The target was an archaeal Roadblock/LAMTOR2 domain-containing protein, and the binder an antibody Fv. The site was a largely helical surface, rich in charged side chains, with a small hydrophobic patch. All structures and binding outcomes here were computed, and none was measured.

Target sequence: MRGEIVSEIASVEGVLWSAITSNEGFVEEVRGAPAKFLESTASLLPTMIESVGPILSNVNLGEQNMVTIIGENGSIAISRINLQYSLVTQMDEGANLGLIRRFMSESVDRLRPIMN

Starting design: VH: QVQLQQSDAELVKPGASVKISCKASGYSLYSDEIHWVKQKPEQGLEWIGYILSVDNEIKYNEKFKGKATLTADKSSSTAYMQLNSLTSEDSAVYFCKMFPPQYWGQGTTLTVSS VL: DIVMTQSQKFMSTSLGNRVSVTCKASQNVRPMFAWFQQKPGQSPKTLIYSIDLRASGVPDRFTGSGSGTDFTLTINNVQSEDLAEYFCQQGLNDPFTFGGGTKLEIK

Computed backbone of the complex, before any changes:
């Protein structure tokens, strides 16, 4: 089930929360300690998608696969599941980004056939 | 589908260096990790390291630091592994492997002979 | 380093049977776990990744299962082309270690 997939990601050391969001900004599943950051992140997702698409097209990088935003106190990673949904994970500064990147990629492969 | 095409078998002398290539076709090498794996007869598989060319992230198995150097050429979708100061212990089949998704190259046999 | 142990080095079976190959990790690696098939004289081929996801083009008679440390590759209706060595690998923490392999023989 999709909730178990998200829960496994949220259980990784350094992950604060993970969620499935619609690309229109609605939260479908969430696990971990999302607090107020989830709502603000989800509400910005449509704008990010609209901005990133033209950039990728202009430099011939193809479709958005993953966006990683690195701040002073942690990171947010956003992976495209399909045209309607994205997987979002917030991490603290101690998290293993390589692991989370690989984990989210495989999780997207598991989610895609069960998300409409 | 992704195909990873590796360079031809090499026969080299001890102390030399060799550079093995791994070219992706039908897929961009840029945003995926290219891993390298060593296989000696009867000794199984050893992970050497990976390169992710989009942000120049390179990780090595500590065992292969100084032995292997990983690079990539984004314009040709080719990853490279250079092996230095070759000895007979370096004779093996070397594979590149994409991860994720997980596709393997055909292998490059390296023979180091005195 | 995470040690991956395949306790059976050799297995023998007959066409049509079901066989299970096992792998044990020295610590929890869930879900970063994969199975590879290597036929004689060939490079490895990915069969299963993320414990139970079948790679593209792999027949559905190959299934993966496992917990965090104990993993099983099940081959149903064994075919002659399944003559190969099977390796597990964890992808959780570098170095990304492999099991020692299990050679499957078919009578």
């Amino acid at each position: 089930m999709r909730g178990e997939i998200v829960s496994e990601i949220a259980s990784v050391e350094g992950v604060l929360w993970s969620a499935i969001t619609s690309n229109e900004g609605f939260v479908e599943e969430v696990r971990g300690a999302p607090a107020k950051f989830l709502e603000s992140t989800a509400s910005l997702l449509p704008t990010m998608i609209e901005s990133v698409g033209p950039i990728l097209s202009n430099v011939n990088l193809g479709e958005q696969n993953m966006v990683t935003i690195i701040g002073e106190n942690g990171s947010i990673a956003i992976s495209r599941i399909n045209l309607q949904y994205s997987l979002v994970t917030q991490m603290d500064e101690g998290a293993n980004l390589g692991l989370i990147r690989r984990f989210m990629s495989e999780s997207v492969d598991r989610l895609r056939p069960i998300m409409n | 589908q992704v195909q990873l095409q590796q360079s031809d078998a090499e026969l080299v002398k001890p102390g030399a260096s060799v550079k093995i290539s791994c070219k992706a076709s039908g897929y961009s090498l840029y945003s995926d990790e290219i891993h390298w794996v060593k296989q000696k007869p009867e000794q199984g598989l050893e992970w050497i390291g990976y390169i992710l060319s989009v942000d120049n992230e390179i990780k090595y198995n500590e065992k292969f630091k100084g032995k292997a150097t990983l690079t990539a050429d984004k314009s040709s979708s080719t990853a490279y592994m250079q092996l230095n100061s070759l000895t007979s212990e370096d004779s093996a089949v070397y594979f590149c492997k994409m991860f994720p998704p997980q596709y393997w190259g055909q292998g490059t046999t390296l023979t180091v002979s005195s | 380093d995470i040690v991956m142990t395949q306790s059976q080095k050799f297995m023998s079976t007959s066409l049509g049977n079901r066989v299970s190959v096992t792998c044990k990790a020295s610590q929890n690696v869930r879900p970063m776990f994969a199975w590879f098939q290597q036929k004689p004289g060939q490079s490895p081929k990915t069969l299963i990744y993320s414990i139970d996801l079948r790679a593209s083009g792999v027949p559905d008679r190959f299934t993966g299962s496992g917990s965090g440390t104990d993993f099983t590759l099940t081959i149903n209706n064994v075919q002659s082309e399944d003559l190969a060595e099977y390796f597990c690998q964890q992808g959780l923490n570098d170095p990304f270690t492999f099991g020692g392999g299990t050679k499957l023989e078919i009578k």

Binder residues are marked HC (heavy chain) or LC (light chain) and numbered sequentially along each chain; unmarked residues are the target's. At the start, the heavy chain met Arg101, Arg102 and Ser105, while the light chain reached Glu8, Leu99, Arg102, Phe103, Glu106, Asp109 and Arg110. Each variant was built on, and compared with, the best design so far.

## Variant 1: LC L53G

With LC L53G, the predicted hold on the target was essentially unchanged, and the substitution was not kept. In CDR-L2, LC Leu53 had rested against Arg110, whereas glycine made no steady contact. Neighbours may have compensated: LC Tyr49 gained packing on Arg110, and LC Ser50 and HC Gln102 hydrogen-bonded to Glu106, although other contacts were lost.

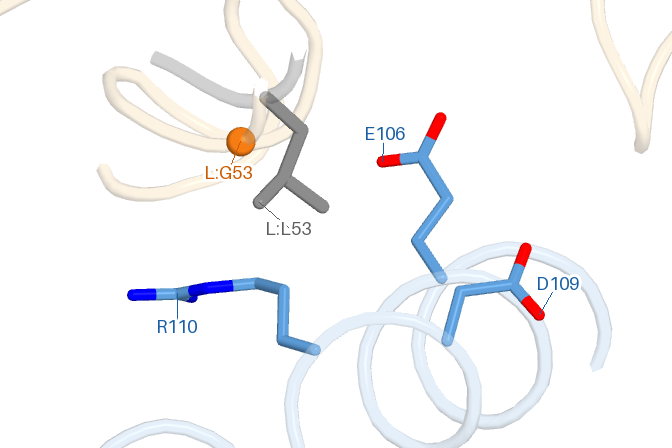
LC L53G near Glu106, Asp109 and Arg110, with the old side chain gray, the new one orange and target residues blue. Dashes in these pictures mark polar contacts in a single prediction; the description keeps to bonds found in a majority of the models.

## Variant 2: HC S31N + LC R30T

Put simply, HC S31N + LC R30T made the binder stick far less tightly in the prediction. HC Ser31 in CDR-H1 had no steady contact, while LC Arg30 in CDR-L1 formed a salt bridge with Glu8. Short, neutral threonine cannot replace that bridge, but the variant could not be placed reliably and neither substitution was tested alone.

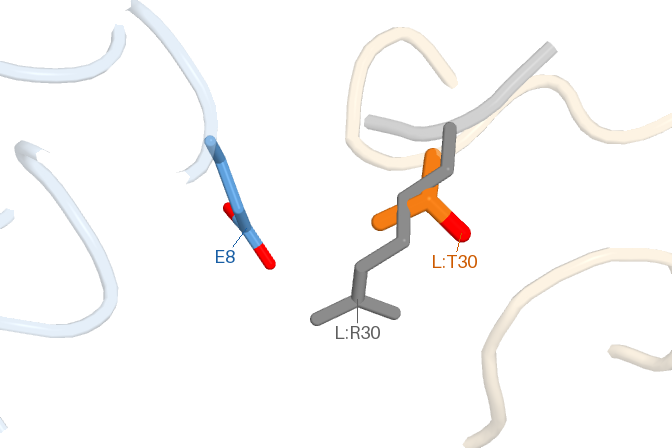
LC R30T beside Glu8.

## Variant 3: HC E57Q

Here HC E57Q kept predicted binding steady and was not retained. HC Glu57 in CDR-H2 only grazed Arg101, and glutamine made no lasting contact, so the charge apparently contributed little in this design.

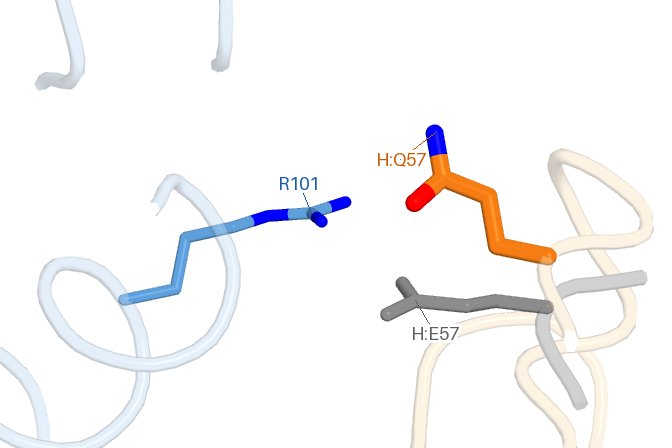
HC E57Q near Arg101.

## Variant 4: HC Q102L

For HC Q102L, the predicted call was sharply reduced binding. HC Gln102 in CDR-H3 had only brushed Glu106, and the leucine variant had no trustworthy pose. So faint a contact did not explain the loss; perhaps glutamine supported the loop's shape.

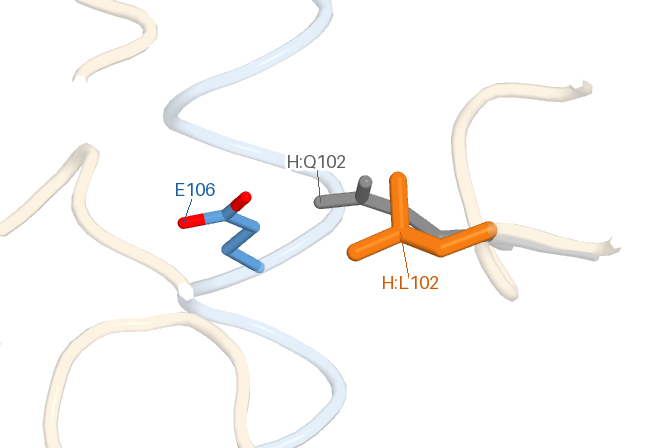
HC Q102L near Glu106.

## Variant 5: HC F99T

Introduced into this binder, HC F99T was a predicted setback. The ring of HC Phe99 in CDR-H3 had lain against Arg102, an arrangement that suits arginine's flat, charged end. Small, branched threonine probably could not supply that surface, though its pose was too uncertain to tell.

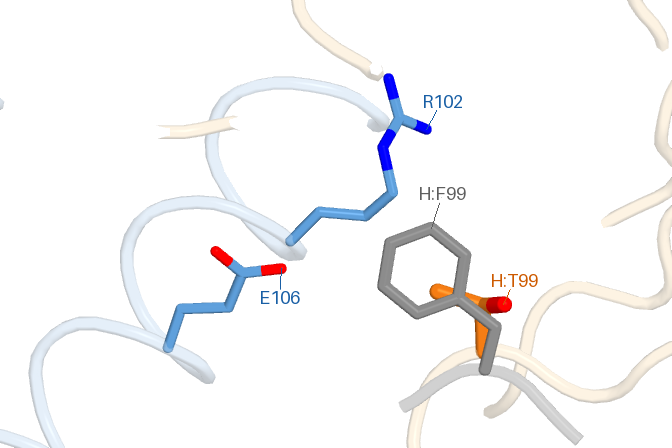
HC F99T beside Arg102 and Glu106.

## Variant 6: LC F96Y

With LC F96Y, the modelled hold stayed about the same, so LC Phe96 remained. Tyrosine at this CDR-L3 position preserved the packing on Arg102 and added a hydrogen bond to it. Such a bond may merely repay the cost of stripping water from its partners.

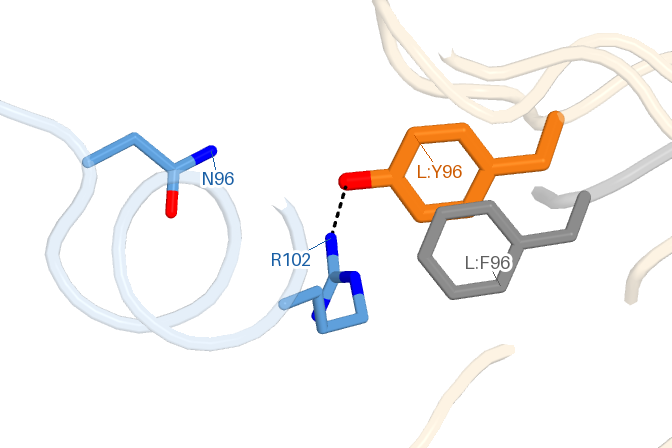
LC F96Y with the target's Asn96 and Arg102.

## Variant 7: LC P31I

Put simply, LC P31I was predicted to make the binder stick more tightly, and it entered the best design so far. Both proline and isoleucine in CDR-L1 packed against Phe103, but neighbouring LC Arg30 now touched and hydrogen-bonded to Ser11. Removing the rigid proline may have let the loop settle more comfortably.

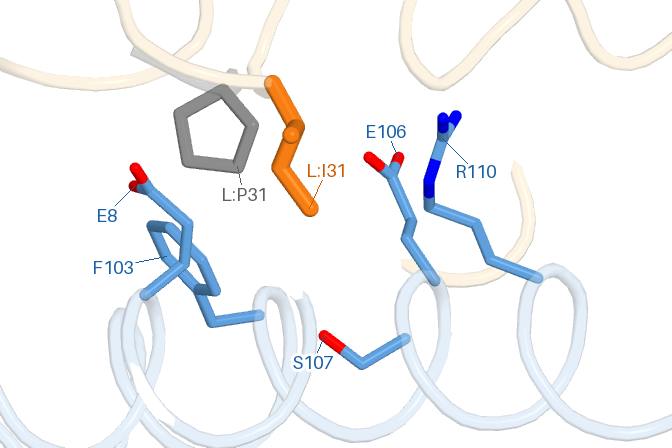
LC P31I among Glu8, Phe103, Glu106, Ser107 and Arg110.

## Variant 8: LC M32L

Here LC M32L left predicted binding level and was not adopted. LC Met32 in CDR-L1 spanned Arg102, Phe103 and Glu106; the shorter leucine missed Glu106. LC Ile31 gained contact with Glu8 and the LC Gly91 backbone bonded to Arg102, while HC Glu33 lost packing there, suggesting an even trade.

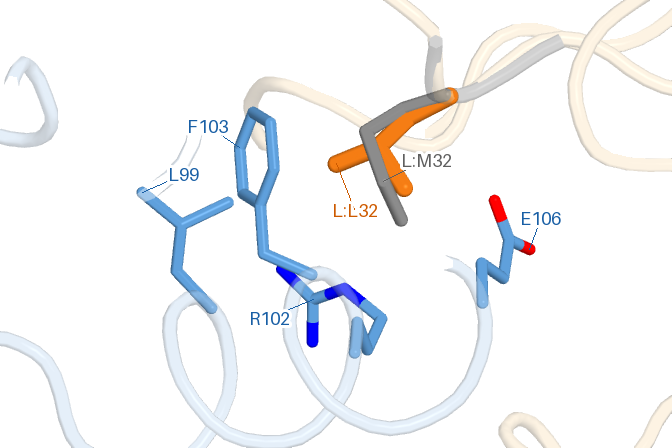
LC M32L among Leu99, Arg102, Phe103 and Glu106.

## Variant 9: HC F99Y + LC G91T

For HC F99Y + LC G91T, the predicted call was enhanced binding, and both were carried forward. HC Tyr99 kept its ring on Arg102 and turned simple packing against Glu106 into a hydrogen bond, a natural role for a hydroxyl beside a carboxylate. In CDR-L3, LC Gly91 had skimmed Leu99 and Arg102, whereas LC Thr91 bonded to Arg102 through its backbone. LC Met32 lost contact with Glu106. The credit could not be divided between the substitutions.

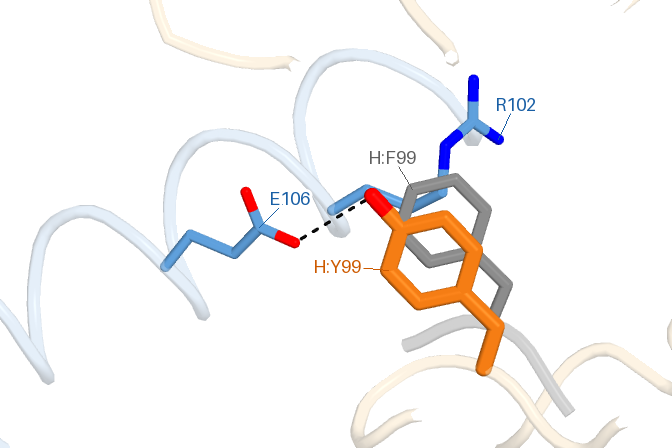
HC F99Y beside Arg102 and Glu106.

## Variant 10: LC M32I + LC D52N

Introduced together, LC M32I + LC D52N were a large predicted setback. LC Met32 had covered Leu99, Arg102 and Phe103, but isoleucine reached only Phe103. In CDR-L2, the salt bridge from LC Asp52 to Arg110 became a hydrogen bond from neutral asparagine. Lost packing, lost charge or both could have been responsible.

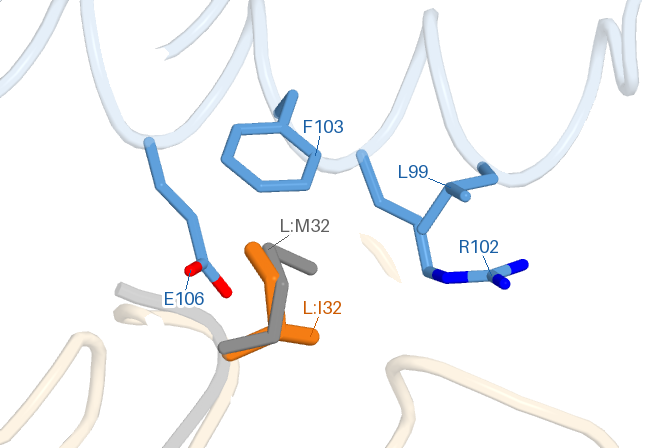
LC M32I among Leu99, Arg102, Phe103 and Glu106.

## Variant 11: LC M32L

With LC M32L in the updated design, the predicted hold was again unchanged, and methionine stayed. LC Leu32 retained Arg102 and Phe103, perhaps the contacts that mattered here. Both it and LC Leu92 lost touch with Leu99, while LC Arg30 bonded to the Glu8 backbone.

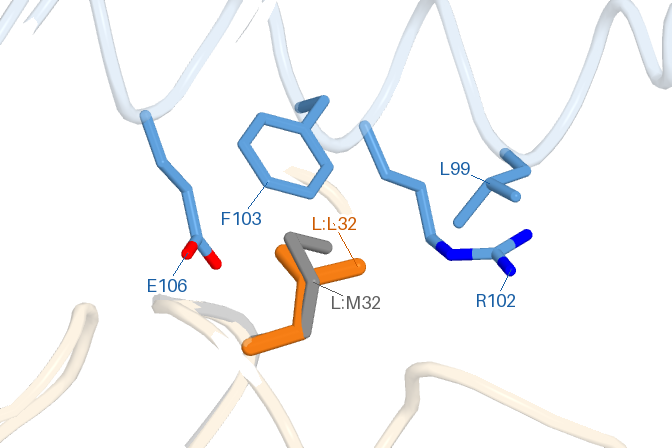
LC M32L with Leu99, Arg102, Phe103 and Glu106.

## Variant 12: HC Y99W

Put simply, HC Y99W was expected to make the binder stick less tightly. Tryptophan still lay on Arg102 but lacked tyrosine's hydrogen bond to Glu106, and the LC Thr91 backbone bond disappeared too. The bulkier ring probably fitted this spot less well.

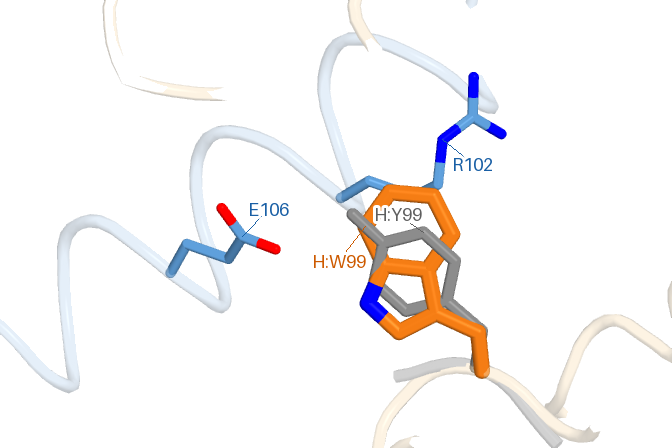
HC Y99W beside Arg102 and Glu106.

## Variant 13: HC P100E + LC L92N

Here HC P100E + LC L92N kept computed binding steady, and neither was retained. HC Pro100 in CDR-H3 had packed on Arg102 and Ser105; glutamate instead sat near the like-charged Asp109. In CDR-L3, LC Leu92 had packed on Leu99, which asparagine hardly reached, and the LC Thr91 bond was also lost. Salt bridges from HC Glu33 and HC Glu57 to Arg101, with a hydrogen bond from HC Tyr50 to Arg102, may have offset these costs.

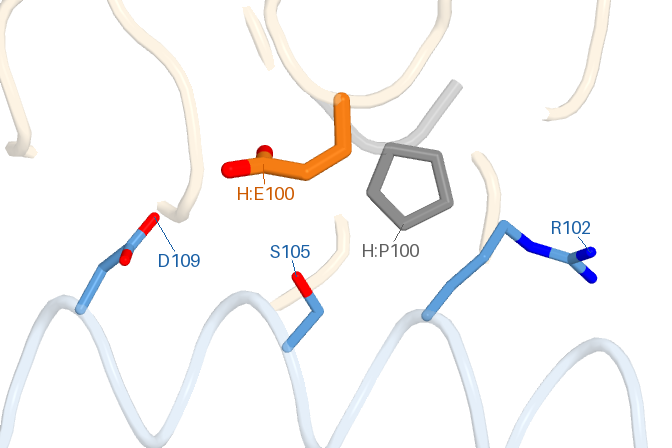
HC P100E near Arg102, Ser105 and Asp109.

## Variant 14: HC Y99K

For HC Y99K, the predicted call was reduced binding. Lysine gave up tyrosine's contacts with Arg102 and Glu106 and merely grazed Ser105. HC Pro100 lost Ser105 and LC Thr91 its backbone bond, despite gains that included a salt bridge from HC Asp55 to Arg101. A flexible cation seemed a poor replacement for a ring beside an arginine.

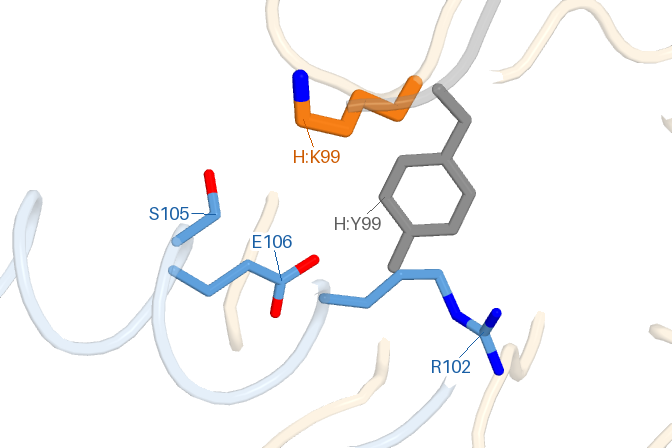
HC Y99K near Arg102, Ser105 and Glu106.

## Variant 15: LC S50K

Introduced into this binder, LC S50K was a severe setback for predicted binding. LC Ser50 in CDR-L2 had nestled against Glu106 and hydrogen-bonded to Arg110 through both backbone and side chain. No dependable pose emerged with lysine, which may have crowded the site or repelled Arg110.

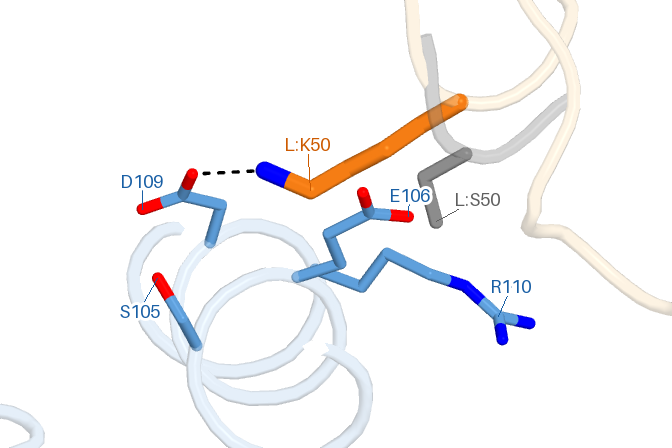
LC S50K among Ser105, Glu106, Asp109 and Arg110.

## Variant 16: HC L52Y

With HC L52Y, the predicted hold tightened, giving a new best design so far. HC Leu52 in CDR-H2 had scarcely reached Arg101, whereas tyrosine packed against it. HC Glu33 and HC Glu57 gained salt bridges to Arg101, and HC Tyr50 bonded to Arg102, though the LC Thr91 bond vanished. The same surrounding changes had accompanied no net gain in variant 13, so the ring itself plausibly helped.

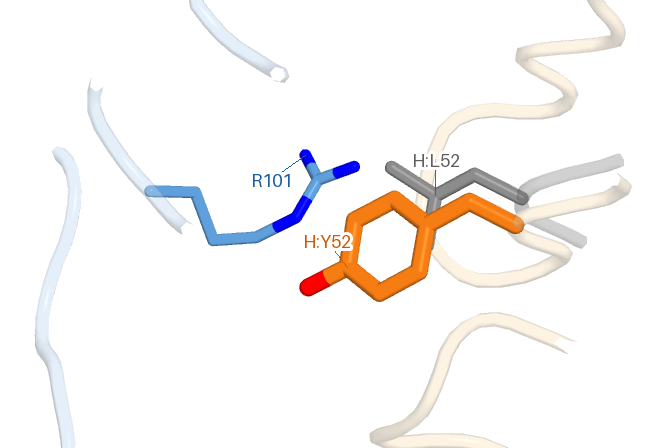
HC L52Y beside Arg101.

## Variant 17: HC E33N

Put simply, HC E33N made the modelled binder stick far less tightly. HC Glu33 in CDR-H1 had packed and formed salt bridges with Arg101 and Arg102; shorter, uncharged asparagine held neither. The pose shifted, and HC Tyr50, HC Glu57 and LC Leu92 lost contacts as well, suggesting that the glutamate anchored the arrangement.

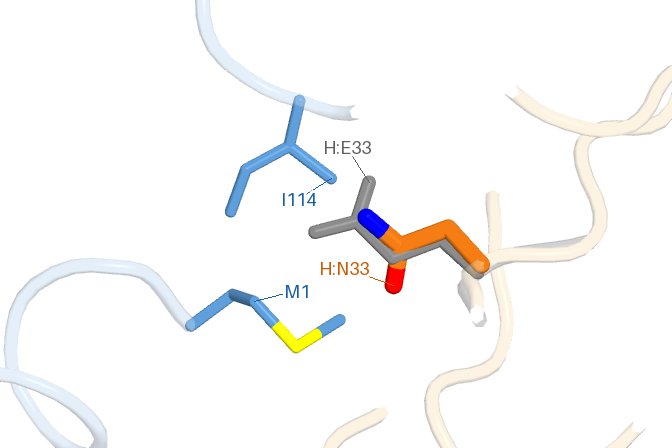
HC E33N with Met1 and Ile114, the old binder laid onto the new pose.

## Variant 18: LC I31A

Here LC I31A left predicted binding about level, and isoleucine stayed. Alanine only brushed Phe103, on which LC Ile31 had packed, and Glu106. Nearby contacts reshuffled, with LC Arg30 moving from Phe103 to Val12 and LC Met32 from Glu106 to Leu99. The earlier gain at this position may therefore have owed more to removing proline than to adding bulk.

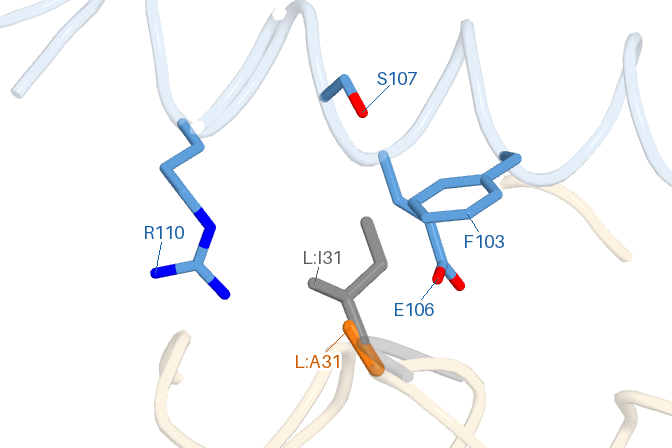
LC I31A among Phe103, Glu106, Ser107 and Arg110.

## The final design

The best design overall was variant 16, carrying HC L52Y + HC F99Y + LC P31I + LC G91T. Its predicted binding was far better than that of the start, with a confidently modelled interface.

Final design: VH: QVQLQQSDAELVKPGASVKISCKASGYSLYSDEIHWVKQKPEQGLEWIGYIYSVDNEIKYNEKFKGKATLTADKSSSTAYMQLNSLTSEDSAVYFCKMYPPQYWGQGTTLTVSS VL: DIVMTQSQKFMSTSLGNRVSVTCKASQNVRIMFAWFQQKPGQSPKTLIYSIDLRASGVPDRFTGSGSGTDFTLTINNVQSEDLAEYFCQQTLNDPFTFGGGTKLEIK

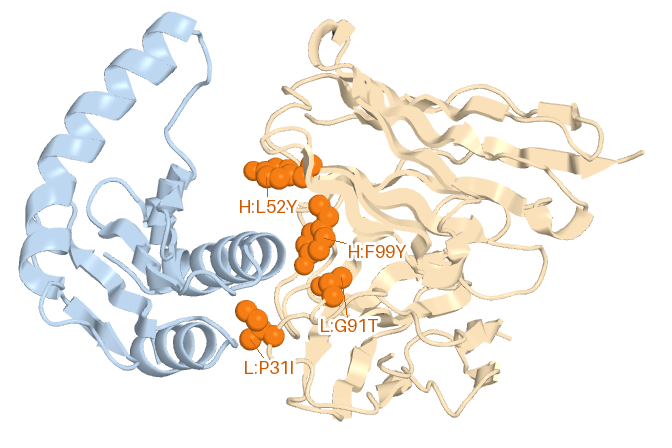
The whole final complex, with the target pale blue, the binder pale orange and side chains that differ from the start as orange spheres.

## What this target wants from a binder

The predictions favored meeting Arg101 and Arg102 with negative charge and aromatic rings: glutamate at HC 33, tyrosine at HC 52, and tyrosine at HC 99, where it also reached Glu106. Phenylalanine and tyrosine served equally at LC 96.

Around Phe103, they favored methionine or leucine at LC 32, and isoleucine or alanine over proline at LC 31. Facing Arg110, they favored keeping the small, polar LC Ser50. Keeping LC Asp52 and LC Arg30 also looked prudent, although each was changed only within a pair.

The predictions argued against asparagine at HC 33, lysine at LC 50, leucine at HC 102, and threonine, tryptophan or lysine at HC 99. An added hydrogen bond did not by itself guarantee a predicted gain.